Substitutions in an antibody Fv against a Persicobacter FeS cluster biogenesis protein

The antibody covered a surface of strands and loops on a FeS cluster biogenesis domain-containing protein from Persicobacter, where aromatic and aliphatic side chains lay among charged and polar ones.

Target sequence: MEPIKITEKAVAFIKEAFESKKVPEGYVLRVGAKGGGCSGVNTYLGFDKIKEDDKEFVIEGLQVVVQKKEMMFLIGKKLDYVEEGELKGFVFE

Starting Fv: VH: EVQLVESGGGLVQPGGSLRLSCAASGFTSNRYLMHWVRQAPGKGLEWLGEINLKSRGTDYADSVKGRFTISADTSKNTAYLQMNSLRAEDTAVYYCARSRILSLDRVFKYWGQGTLVTVSS VL: DIQMTQSPSSLSASVGDRVTITCRASQDIIFNLAWYQQKPGKAPKLLIYSADTLESGVPSRFSGSGSGTDFTLTISSLQPEDFATYYCQQFNGHTFTFGQGTKVEIK

This is the structural model for those sequences.
Amino acid sequence: MEPIKITEKAVAFIKEAFESKKVPEGYVLRVGAKGGGCSGVNTYLGFDKIKEDDKEFVIEGLQVVVQKKEMMFLIGKKLDYVEEGELKGFVFE
Amino acid sequence: EVQLVESGGGLVQPGGSLRLSCAASGFTSNRYLMHWVRQAPGKGLEWLGEINLKSRGTDYADSVKGRFTISADTSKNTAYLQMNSLRAEDTAVYYCARSRILSLDRVFKYWGQGTLVTVSS
Amino acid sequence: DIQMTQSPSSLSASVGDRVTITCRASQDIIFNLAWYQQKPGKAPKLLIYSADTLESGVPSRFSGSGSGTDFTLTISSLQPEDFATYYCQQFNGHTFTFGQGTKVEIK
């Protein structure tokens, strides 16, 4: 079961990032969440090694890891890539 | 043109409170993080915390957790830093900064001019 | 937290010199490193992100290299406007850590 959805556009940009940044072998996409309480949760992306407390997923051909304790904050979110004028980046919606 | 302008700095006694504002202009979306970073006189840079203007999610450095609160008024494109229980070591220039919209690079591309906070008897 | 150690803390150089500044991370951050320039009384300015990618509008005399734990900022031919303090910054994770800074002064 996938914790998040990733749009086709986001997948393409992530794959391009793996290649263009020459991400070392053994590194995968980390999707994380931090914060909580009444002010909500912040999400983040990164390249990272798989850790003991991770859950592993394959989402649209991407190997993705999420810390087990962070999973509940990510379920149902969608990762997209947006371009707003000169500003470009990944967003969770 | 993207601009960030801090305001609200000044002199305050130890134990006091102060609210800083960071007004942003030239942004077309509320899908970005706003950060607060400070620099004590003659010292380096210290990240304090962040807010996602869309989700209102926040995070804080351990050094200020519990004393500082970050909030935002999305309709005014403005972030706030509420500083309570101020101490002499909180004396610094306070910057707001913007990273890209949730980016793998997560770097501070845009900075304000900074506002000075002095905590002294 | 990931500690970032810059070297040297300060240096003196002449216009035209090649300047090298290093930054060491306490753990592997792969390429998740940025470099900033800060002049007195001004906010930091982004120079380089992802260890080696030059930010738009930054002169090509600036370059970055390294991966893992050891990173270098190089100024190939120092110009008068390059006398400043330089900071590295890691962003591997959900918090950010800056190096202590390297001051480049005119000789």
């Amino acid at each position: 079961m996938e914790p998040i959805k990733i749009t086709e556009k986001a997948v393409a940009f992530i794959k391009e990032a793996f290649e263009s940044k020459k991400v070392p072998e053994g590194y995968v996409l980390r999707v994380g969440a931090k914060g909580g309480g009444c002010s909500g949760v912040n999400t983040y992306l990164g390249f990272d090694k798989i850790k003991e407390d991770d859950k592993e997923f394959v989402i649209e051909g991407l190997q993705v890891v999420v810390q087990k304790k962070e999973m509940m904050f990510l379920i149902g979110k969608k990762l997209d890539y947006v371009e707003e004028g000169e500003l470009k980046g990944f967003v969770f919606e | 043109e993207v601009q960030l302008v801090e305001s609200g700095g000044g002199l305050v006694q130890p134990g006091g409170s102060l609210r800083l504002s960071c007004a942003a202009s030239g942004f077309t979306s509320n899908r970005y993080l706003m950060h607060w970073v400070r620099q004590a006189p003659g010292k380096g840079l210290e990240w304090l915390g962040e807010i996602n203007l869309k989700s209102r999610g926040t995070d804080y450095a351990d050094s200020v957790k519990g004393r500082f609160t970050i909030s935002a008024d999305t309709s005014k494109n403005t972030a706030y830093l509420q500083m309570n229980s101020l101490r002499a070591e909180d004396t610094a220039v306070y910057y707001c900064a913007r990273s890209r919209i949730l980016s793998l690079d997560r770097v501070f591309k845009y900075w304000g001019q900074g506002t000075l906070v002095t905590v002294s008897s | 937290d990931i500690q970032m150690t810059q070297s040297p803390s300060s240096l003196s150089a002449s216009v035209g010199d090649r300047v090298t500044i290093t930054c060491r991370a306490s753990q592997d951050i792969i390429f998740n490193l940025a470099w900033y320039q800060q002049k007195p009384g001004k906010a930091p300015k982004l120079l380089i992100y992802s260890a080696d990618t030059l930010e738009s509008g930054v002169p090509s005399r600036f370059s970055g290299s390294g991966s893992g734990t050891d990173f270098t900022l190089t100024i190939s031919s120092l110009q008068p406007e390059d006398f400043a303090t330089y900071y590295c910054q890691q962003f591997n994770g959900h918090t950010f850590t800056f190096g202590q800074g390297t001051k480049v002064e005119i000789k």

Numbering is sequential along each chain. H: and L: mark heavy- and light-chain residues, and unprefixed residues belong to the target. All structures and outcomes here are computational predictions, untested by experiment.

At the start, CDR-H3 lay against Leu45, Phe90 and Val91, and CDR-L1 against Lys21, Val23, Pro24, Tyr27 and Phe47. CDR-H2 made polar contacts with Lys34, Ser39 and Asn42, CDR-L3 met Lys34 and Tyr44, and CDR-H1 reached Glu84 and Glu93. Each variant was compared with its parent, the best design up to that point.

1. H:R56Y replaced a CDR-H2 arginine that only grazed Ser39. When it was introduced, predicted binding was essentially unchanged, and the parent was kept. The tyrosine also just brushed Ser39, suggesting that neither charge nor ring had much to engage there.

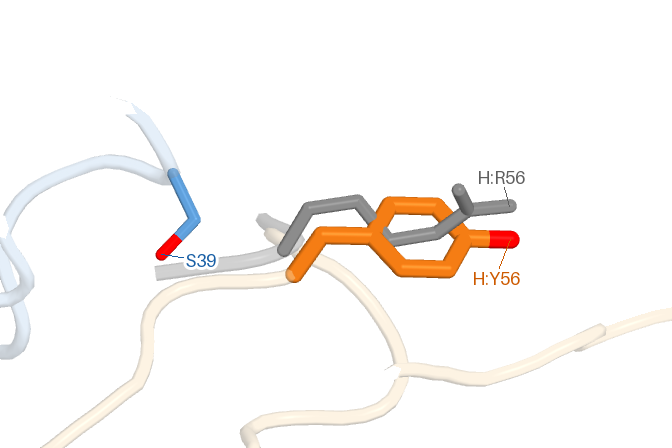
H:R56Y near Ser39, with the old side chain in gray, the new one in orange and target residues in blue. Throughout, dashed lines are the polar contacts of just the one model drawn; only those that persist from model to model count as bonds in the text.

2. H:E50K, L:D28V and L:S50G were combined. H:Glu50 had hydrogen-bonded to Asn42 and L:Asp28 to Tyr27, while L:Ser50 lightly touched Lys21. The predicted consequence was weaker binding, so the parent stayed. Both hydrogen bonds disappeared, although the glycine backbone bonded to Lys21. Losing the carboxylates as polar partners may have been costly, but no single substitution could be blamed.

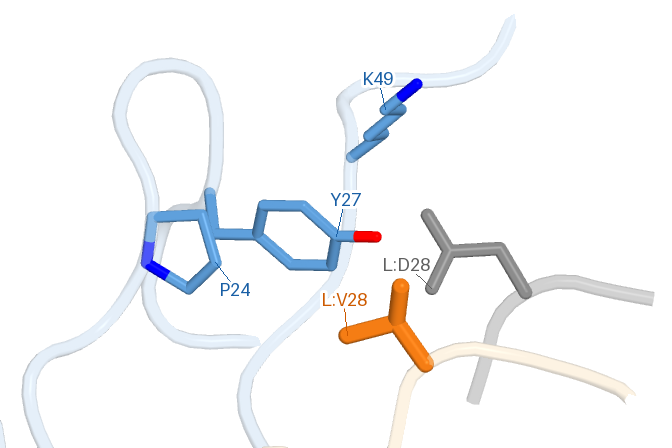
L:D28V with Pro24, Tyr27 and Lys49.

3. H:N52L altered a CDR-H2 asparagine in marginal contact with Asn42. With this change, the Fv was expected to bind worse, and the variant was dropped. Leucine touched Asn42 just as faintly, so the contacts offered no explanation. A hydrophobic group may simply have suited these polar surroundings poorly.

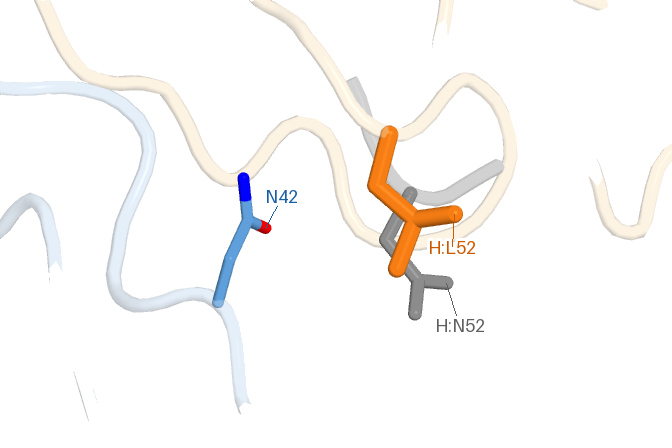
H:N52L beside Asn42.

4. H:S29K put lysine in place of a CDR-H1 serine that skimmed Glu84. The substitution appeared binding-neutral in the prediction and was not kept. Lysine formed no salt bridge with Glu84, a reminder that a nearby opposite charge does not guarantee pairing.

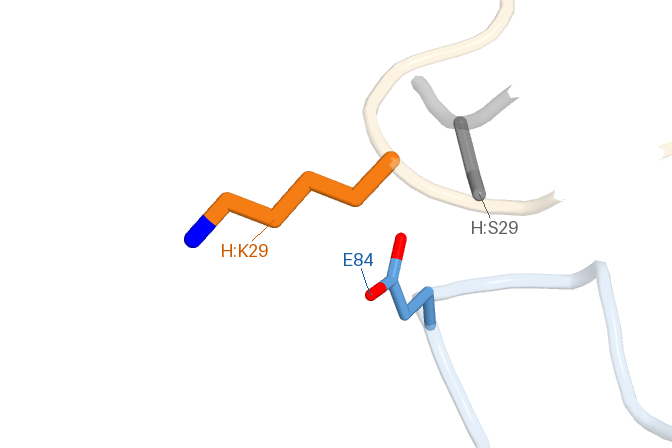
H:S29K near Glu84.

5. H:L102Q changed a CDR-H3 leucine resting on Val91. Modelled binding stayed about the same, and the parent remained. Glutamine hydrogen-bonded to Thr43 and lay against Phe90, Val91 and Phe92. Its methylenes probably supplied some of leucine's nonpolar surface while its amide found a partner.

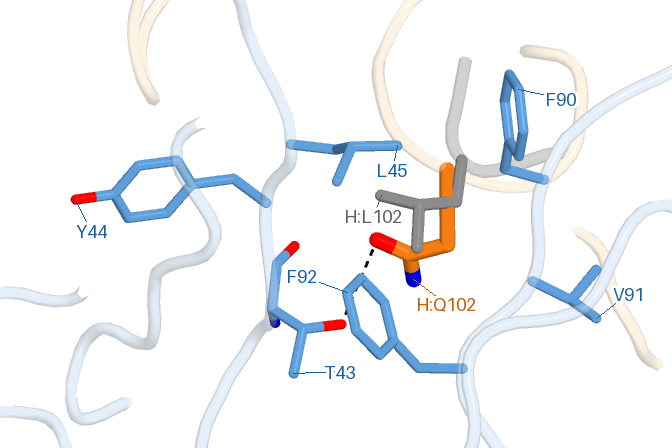
H:L102Q among Thr43, Leu45, Phe90, Val91 and Phe92.

6. H:S29R, H:L104K and L:T95I were made together. H:Leu104 had packed against Leu45 and Phe90, whereas H:Ser29 and L:Thr95 only brushed Glu84 and Lys34, respectively. The result was a large loss of predicted binding, and the variant was discarded. It could not be placed reliably on the target, so its contacts were unknown. Forcing a charge into the hydrophobic site of H:Leu104 was the likeliest cause, though that substitution was not tested alone.

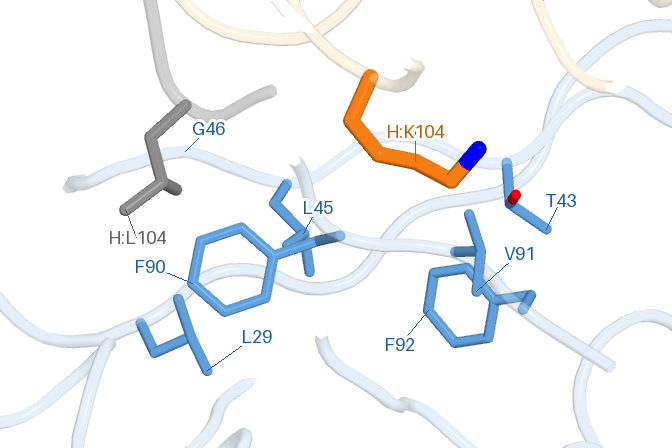
H:L104K, superimposed on the parent's pose, with Leu29, Leu45, Gly46, Phe90 and Phe92.

7. H:S29I, H:R31P and H:S55N came next. H:Arg31 had formed salt bridges with Glu84 and Glu93 and leaned on Val91. H:Ser29 had grazed Glu84, and H:Ser55 had grazed Ser39, Val41 and Asn42. This Fv was predicted to bind about equally well and was not adopted. Proline kept the Val91 contact without the salt bridges, asparagine bonded to the Val41 backbone, and isoleucine made no lasting contact. Either the salt bridges were worth little, or gains elsewhere offset their loss.

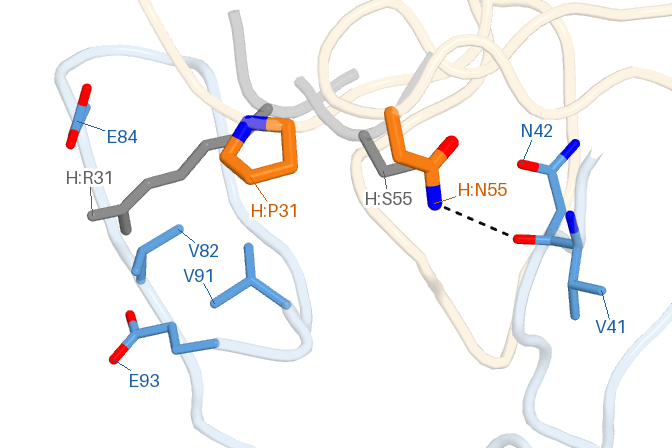
H:R31P and H:S55N with Val41, Asn42, Glu84, Val91 and Glu93.

8. L:H94Y replaced a CDR-L3 histidine that sat against Lys34 and Tyr44. The substitution greatly helped predicted binding, and the variant became the parent. Tyrosine retained that packing and added hydrogen bonds to Glu70 and the Ala33 backbone. Its longer, hydroxyl-tipped ring apparently reached polar partners that histidine could not. Elsewhere, H:Leu102 gained contact with Thr43 and Leu45, and the H:Thr28 backbone bonded to Glu86.

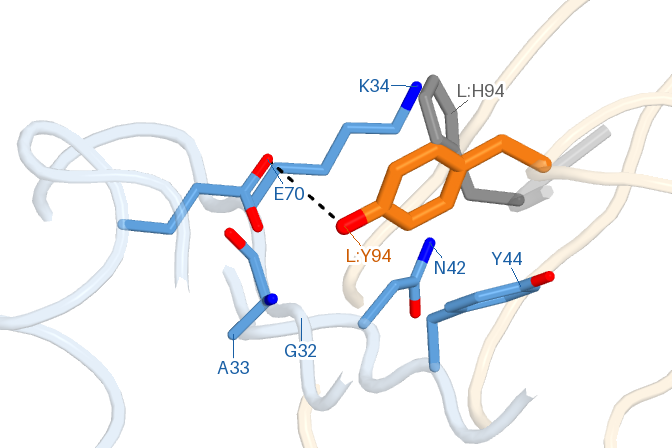
L:H94Y with Ala33, Lys34, Tyr44 and Glu70.

9. L:N92Y changed a CDR-L3 asparagine with no persistent target contact. When it was added, computed binding hardly moved, and the parent was retained. The tyrosine packed against Asp48 and hydrogen-bonded to it. That bond may have done little more than repay the cost of displacing water from the carboxylate.

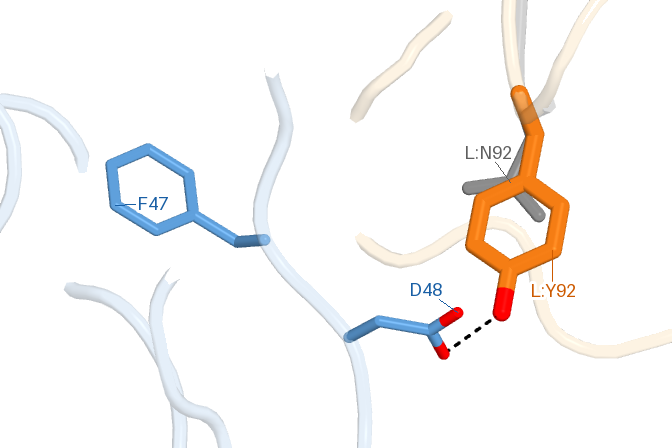
L:N92Y beside Phe47 and Asp48.

10. H:G57H was combined with L:I30Y and L:F31V. H:Gly57 had lightly touched Gly40, Val41 and Asn42. L:Ile30 had rested on Pro24 and Tyr27, and L:Phe31 on Lys21, Val23 and Phe47. The consequence was much weaker predicted binding, and the variant was set aside. Histidine gained a backbone hydrogen bond with Ser39, and tyrosine spread over Val23 and Phe47 and bonded to the Lys21 backbone. Valine, however, lost steady contact, and the L:Gly93 backbone bond to Tyr44 vanished. Removing the phenylalanine ring plausibly hurt, although replacing glycine could also have strained CDR-H2.

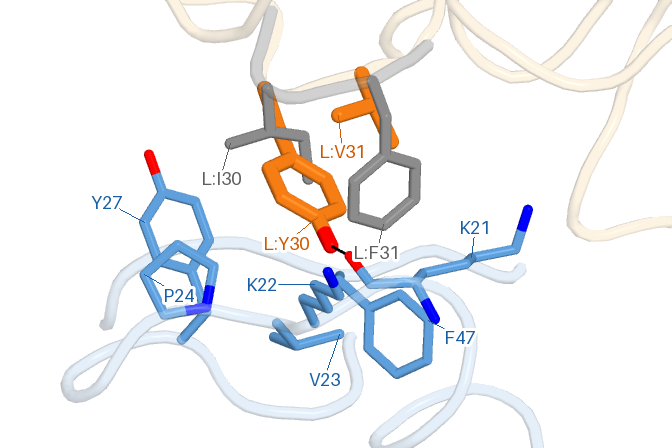
L:I30Y and L:F31V with Lys21, Val23, Pro24, Tyr27 and Phe47.

11. H:E50R reversed the charge of the glutamate that hydrogen-bonded to Asn42. With this substitution alone, the Fv was expected to bind worse, so the parent stood. Arginine lay against Asn42 without the hydrogen bond, and the bond from L:Gly93 to Tyr44 was again lost. Together with the lysine in variant 2, this suggested that the position preferred a short acidic acceptor to a long cation.

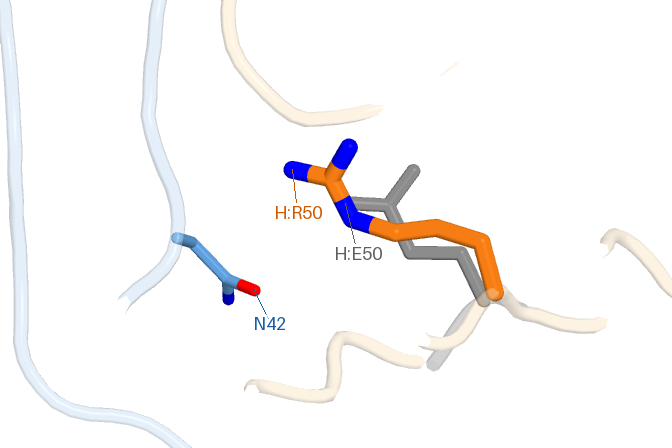
H:E50R next to Asn42.

12. H:S29F and H:L33S were introduced along with L:N92Y. H:Ser29 had skimmed Glu86 and Leu87, H:Leu33 had skimmed Asn42, and L:Asn92 had no stable contact. The set improved predicted binding and became the parent. Neither new heavy-chain residue held a target contact, but L:Tyr92 bonded to Lys51 as well as Asp48. H:Asp59 gained a hydrogen bond to Asn42, and L:Tyr94 packed against Asn42 and Glu70. Since L:N92Y alone had been neutral, the heavy-chain changes probably contributed, perhaps by adjusting how the loops sat.

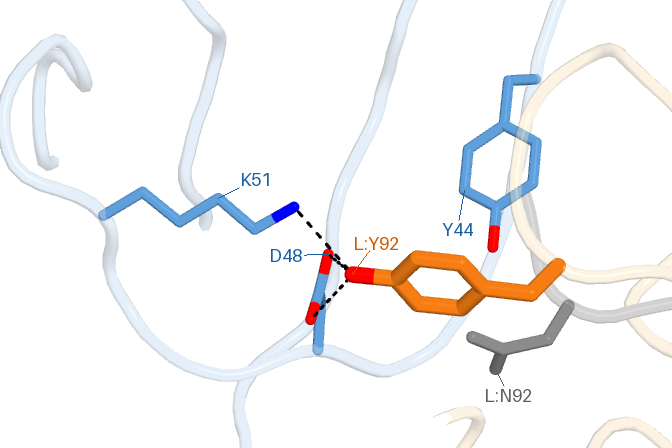
L:N92Y with Tyr44, Asp48 and Lys51.

13. H:Y32E, L:Y92Q and L:Y94H each removed a tyrosine. H:Tyr32 had no regular target contact, L:Tyr92 had bonded to Asp48 and Lys51, and L:Tyr94 had bonded to Ala33 and Glu70 amid broad packing. Modelled binding fell sharply, and the parent was kept. Glutamate made no steady contact, glutamine bonded to the Phe47 backbone instead, and histidine retained only the packing on Tyr44. Given variant 8, reverting L:Tyr94 probably explained much of the decline.

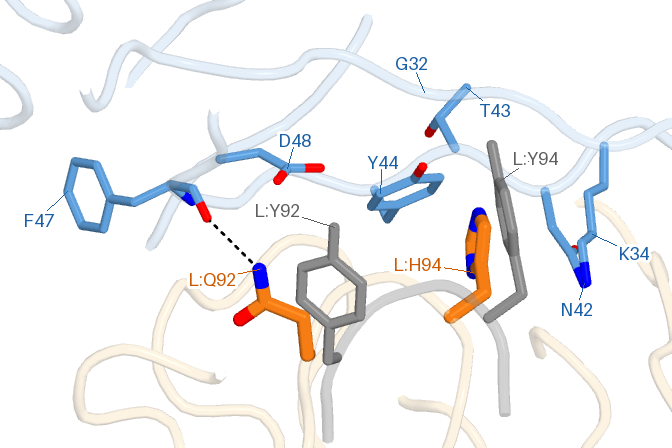
L:Y94H and L:Y92Q with Lys34, Asn42, Tyr44, Phe47 and Asp48.

14. H:R31S, H:Y32Q and H:D105E were tried together. In this parent, H:Arg31 leaned on Val91, H:Tyr32 had no steady contact, and H:Asp105 formed a salt bridge with Lys21. The predicted effect was weakened binding, and the variant was not kept. Serine still met Val91, glutamate preserved the salt bridge, and glutamine brushed Leu87. However, H:Arg100 lost its bond to the Lys88 backbone, and H:Leu102 lost contact with Leu45 and Phe92, suggesting that the substitutions had unsettled CDR-H3.

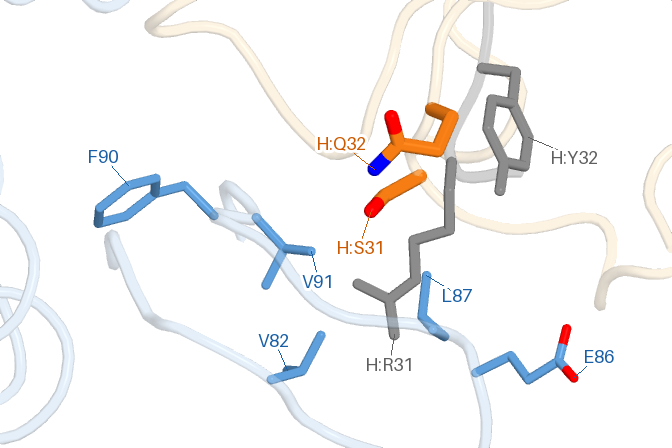
H:R31S and H:Y32Q with Glu86, Leu87, Phe90 and Val91.

15. H:T28I, H:L102F and L:G93F each added bulk. H:Leu102 had nestled among Leu45, Leu79, Phe90, Val91 and Phe92, L:Gly93 had lightly touched Tyr44, and H:Thr28 had no lasting contact. The Fv was predicted to bind worse, leaving the parent in place. H:Phe102 merely skimmed the hydrophobic patch, and H:Ile28 grazed Leu87. L:Phe93 packed against Arg30, Gly32, Tyr44, Leu45 and Gly46, but H:Thr58 and H:Asp59 lost their bonds to Asn42. Either ring may have kept the Fv from seating closely.

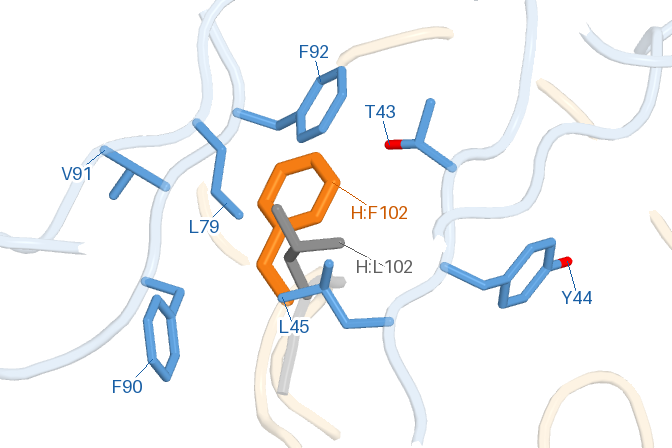
H:L102F with Thr43, Leu45, Leu79, Phe90, Val91 and Phe92.

16. H:R100Q, H:K109T and L:F91Y were combined. H:Arg100 had hydrogen-bonded to the Lys88 backbone, H:Lys109 had no steady contact, and L:Phe91 just reached Tyr44. The set helped predicted binding and was carried forward. Glutamine preserved the Lys88 bond, while the other new residues made no persistent contact. The contacts did not explain the gain, though shedding positive charge may have eased repulsion from the target's lysines.

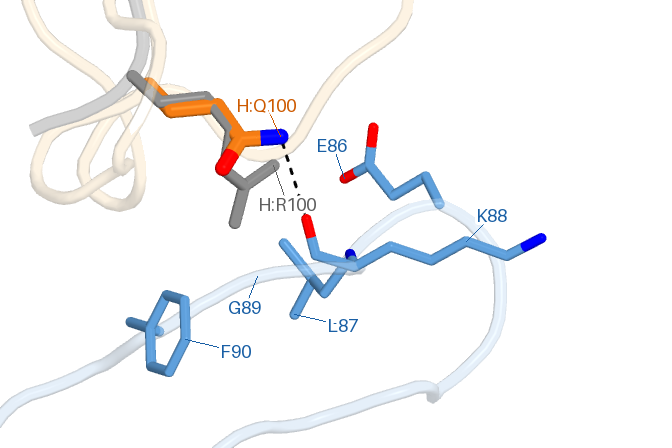
H:R100Q with Glu86, Leu87, Lys88, Gly89 and Phe90.

Variant 16 was the best design overall, with a confidently modelled interface and far better predicted binding than the starting Fv. It carried H:S29F, H:L33S, H:R100Q, H:K109T, L:F91Y, L:N92Y and L:H94Y.

Final Fv: VH: EVQLVESGGGLVQPGGSLRLSCAASGFTFNRYSMHWVRQAPGKGLEWLGEINLKSRGTDYADSVKGRFTISADTSKNTAYLQMNSLRAEDTAVYYCARSQILSLDRVFTYWGQGTLVTVSS VL: DIQMTQSPSSLSASVGDRVTITCRASQDIIFNLAWYQQKPGKAPKLLIYSADTLESGVPSRFSGSGSGTDFTLTISSLQPEDFATYYCQQYYGYTFTFGQGTKVEIK

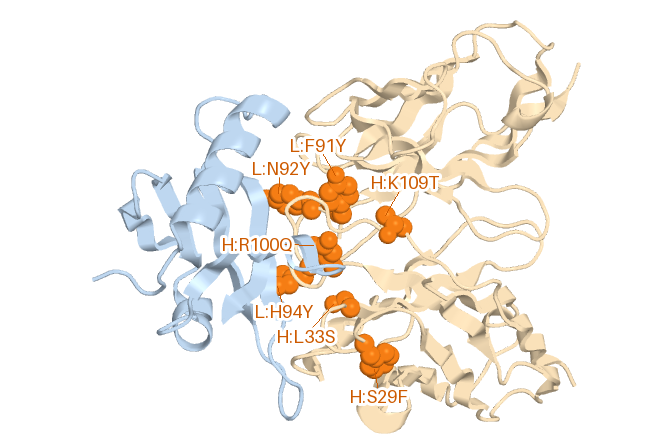
The final complex, with the target in pale blue, the Fv in pale orange and the side chains that differ from the start as orange spheres.

The predictions favored, most clearly, a tyrosine at L:94, with its ring against Lys34 and Tyr44 and hydrogen bonds to Glu70 and the Ala33 backbone. They also supported leucines at H:102 and H:104 on the hydrophobic surface around Leu45 and Phe90, although H:102 tolerated glutamine, and an aromatic ring at L:31 against Lys21, Val23 and Phe47. The evidence for H:104 and L:31 came only from combined substitutions.

Around this core, the favored design placed acids at H:59 and H:105 opposite Lys34 and Lys21, a neutral hydrogen-bond donor at H:100 for the Lys88 backbone, and a tyrosine at L:92 toward Asp48 and Lys51, which helped only alongside other changes. Near Asn42, the predictions preferred glutamate at H:50 and asparagine at H:52, and argued against a cation at the former or leucine at the latter. More tentatively, they discouraged charge at H:104, a smaller side chain at L:31, and rings at H:102 and L:93. Single substitutions at the peripheral positions H:29 and H:56 made little predicted difference.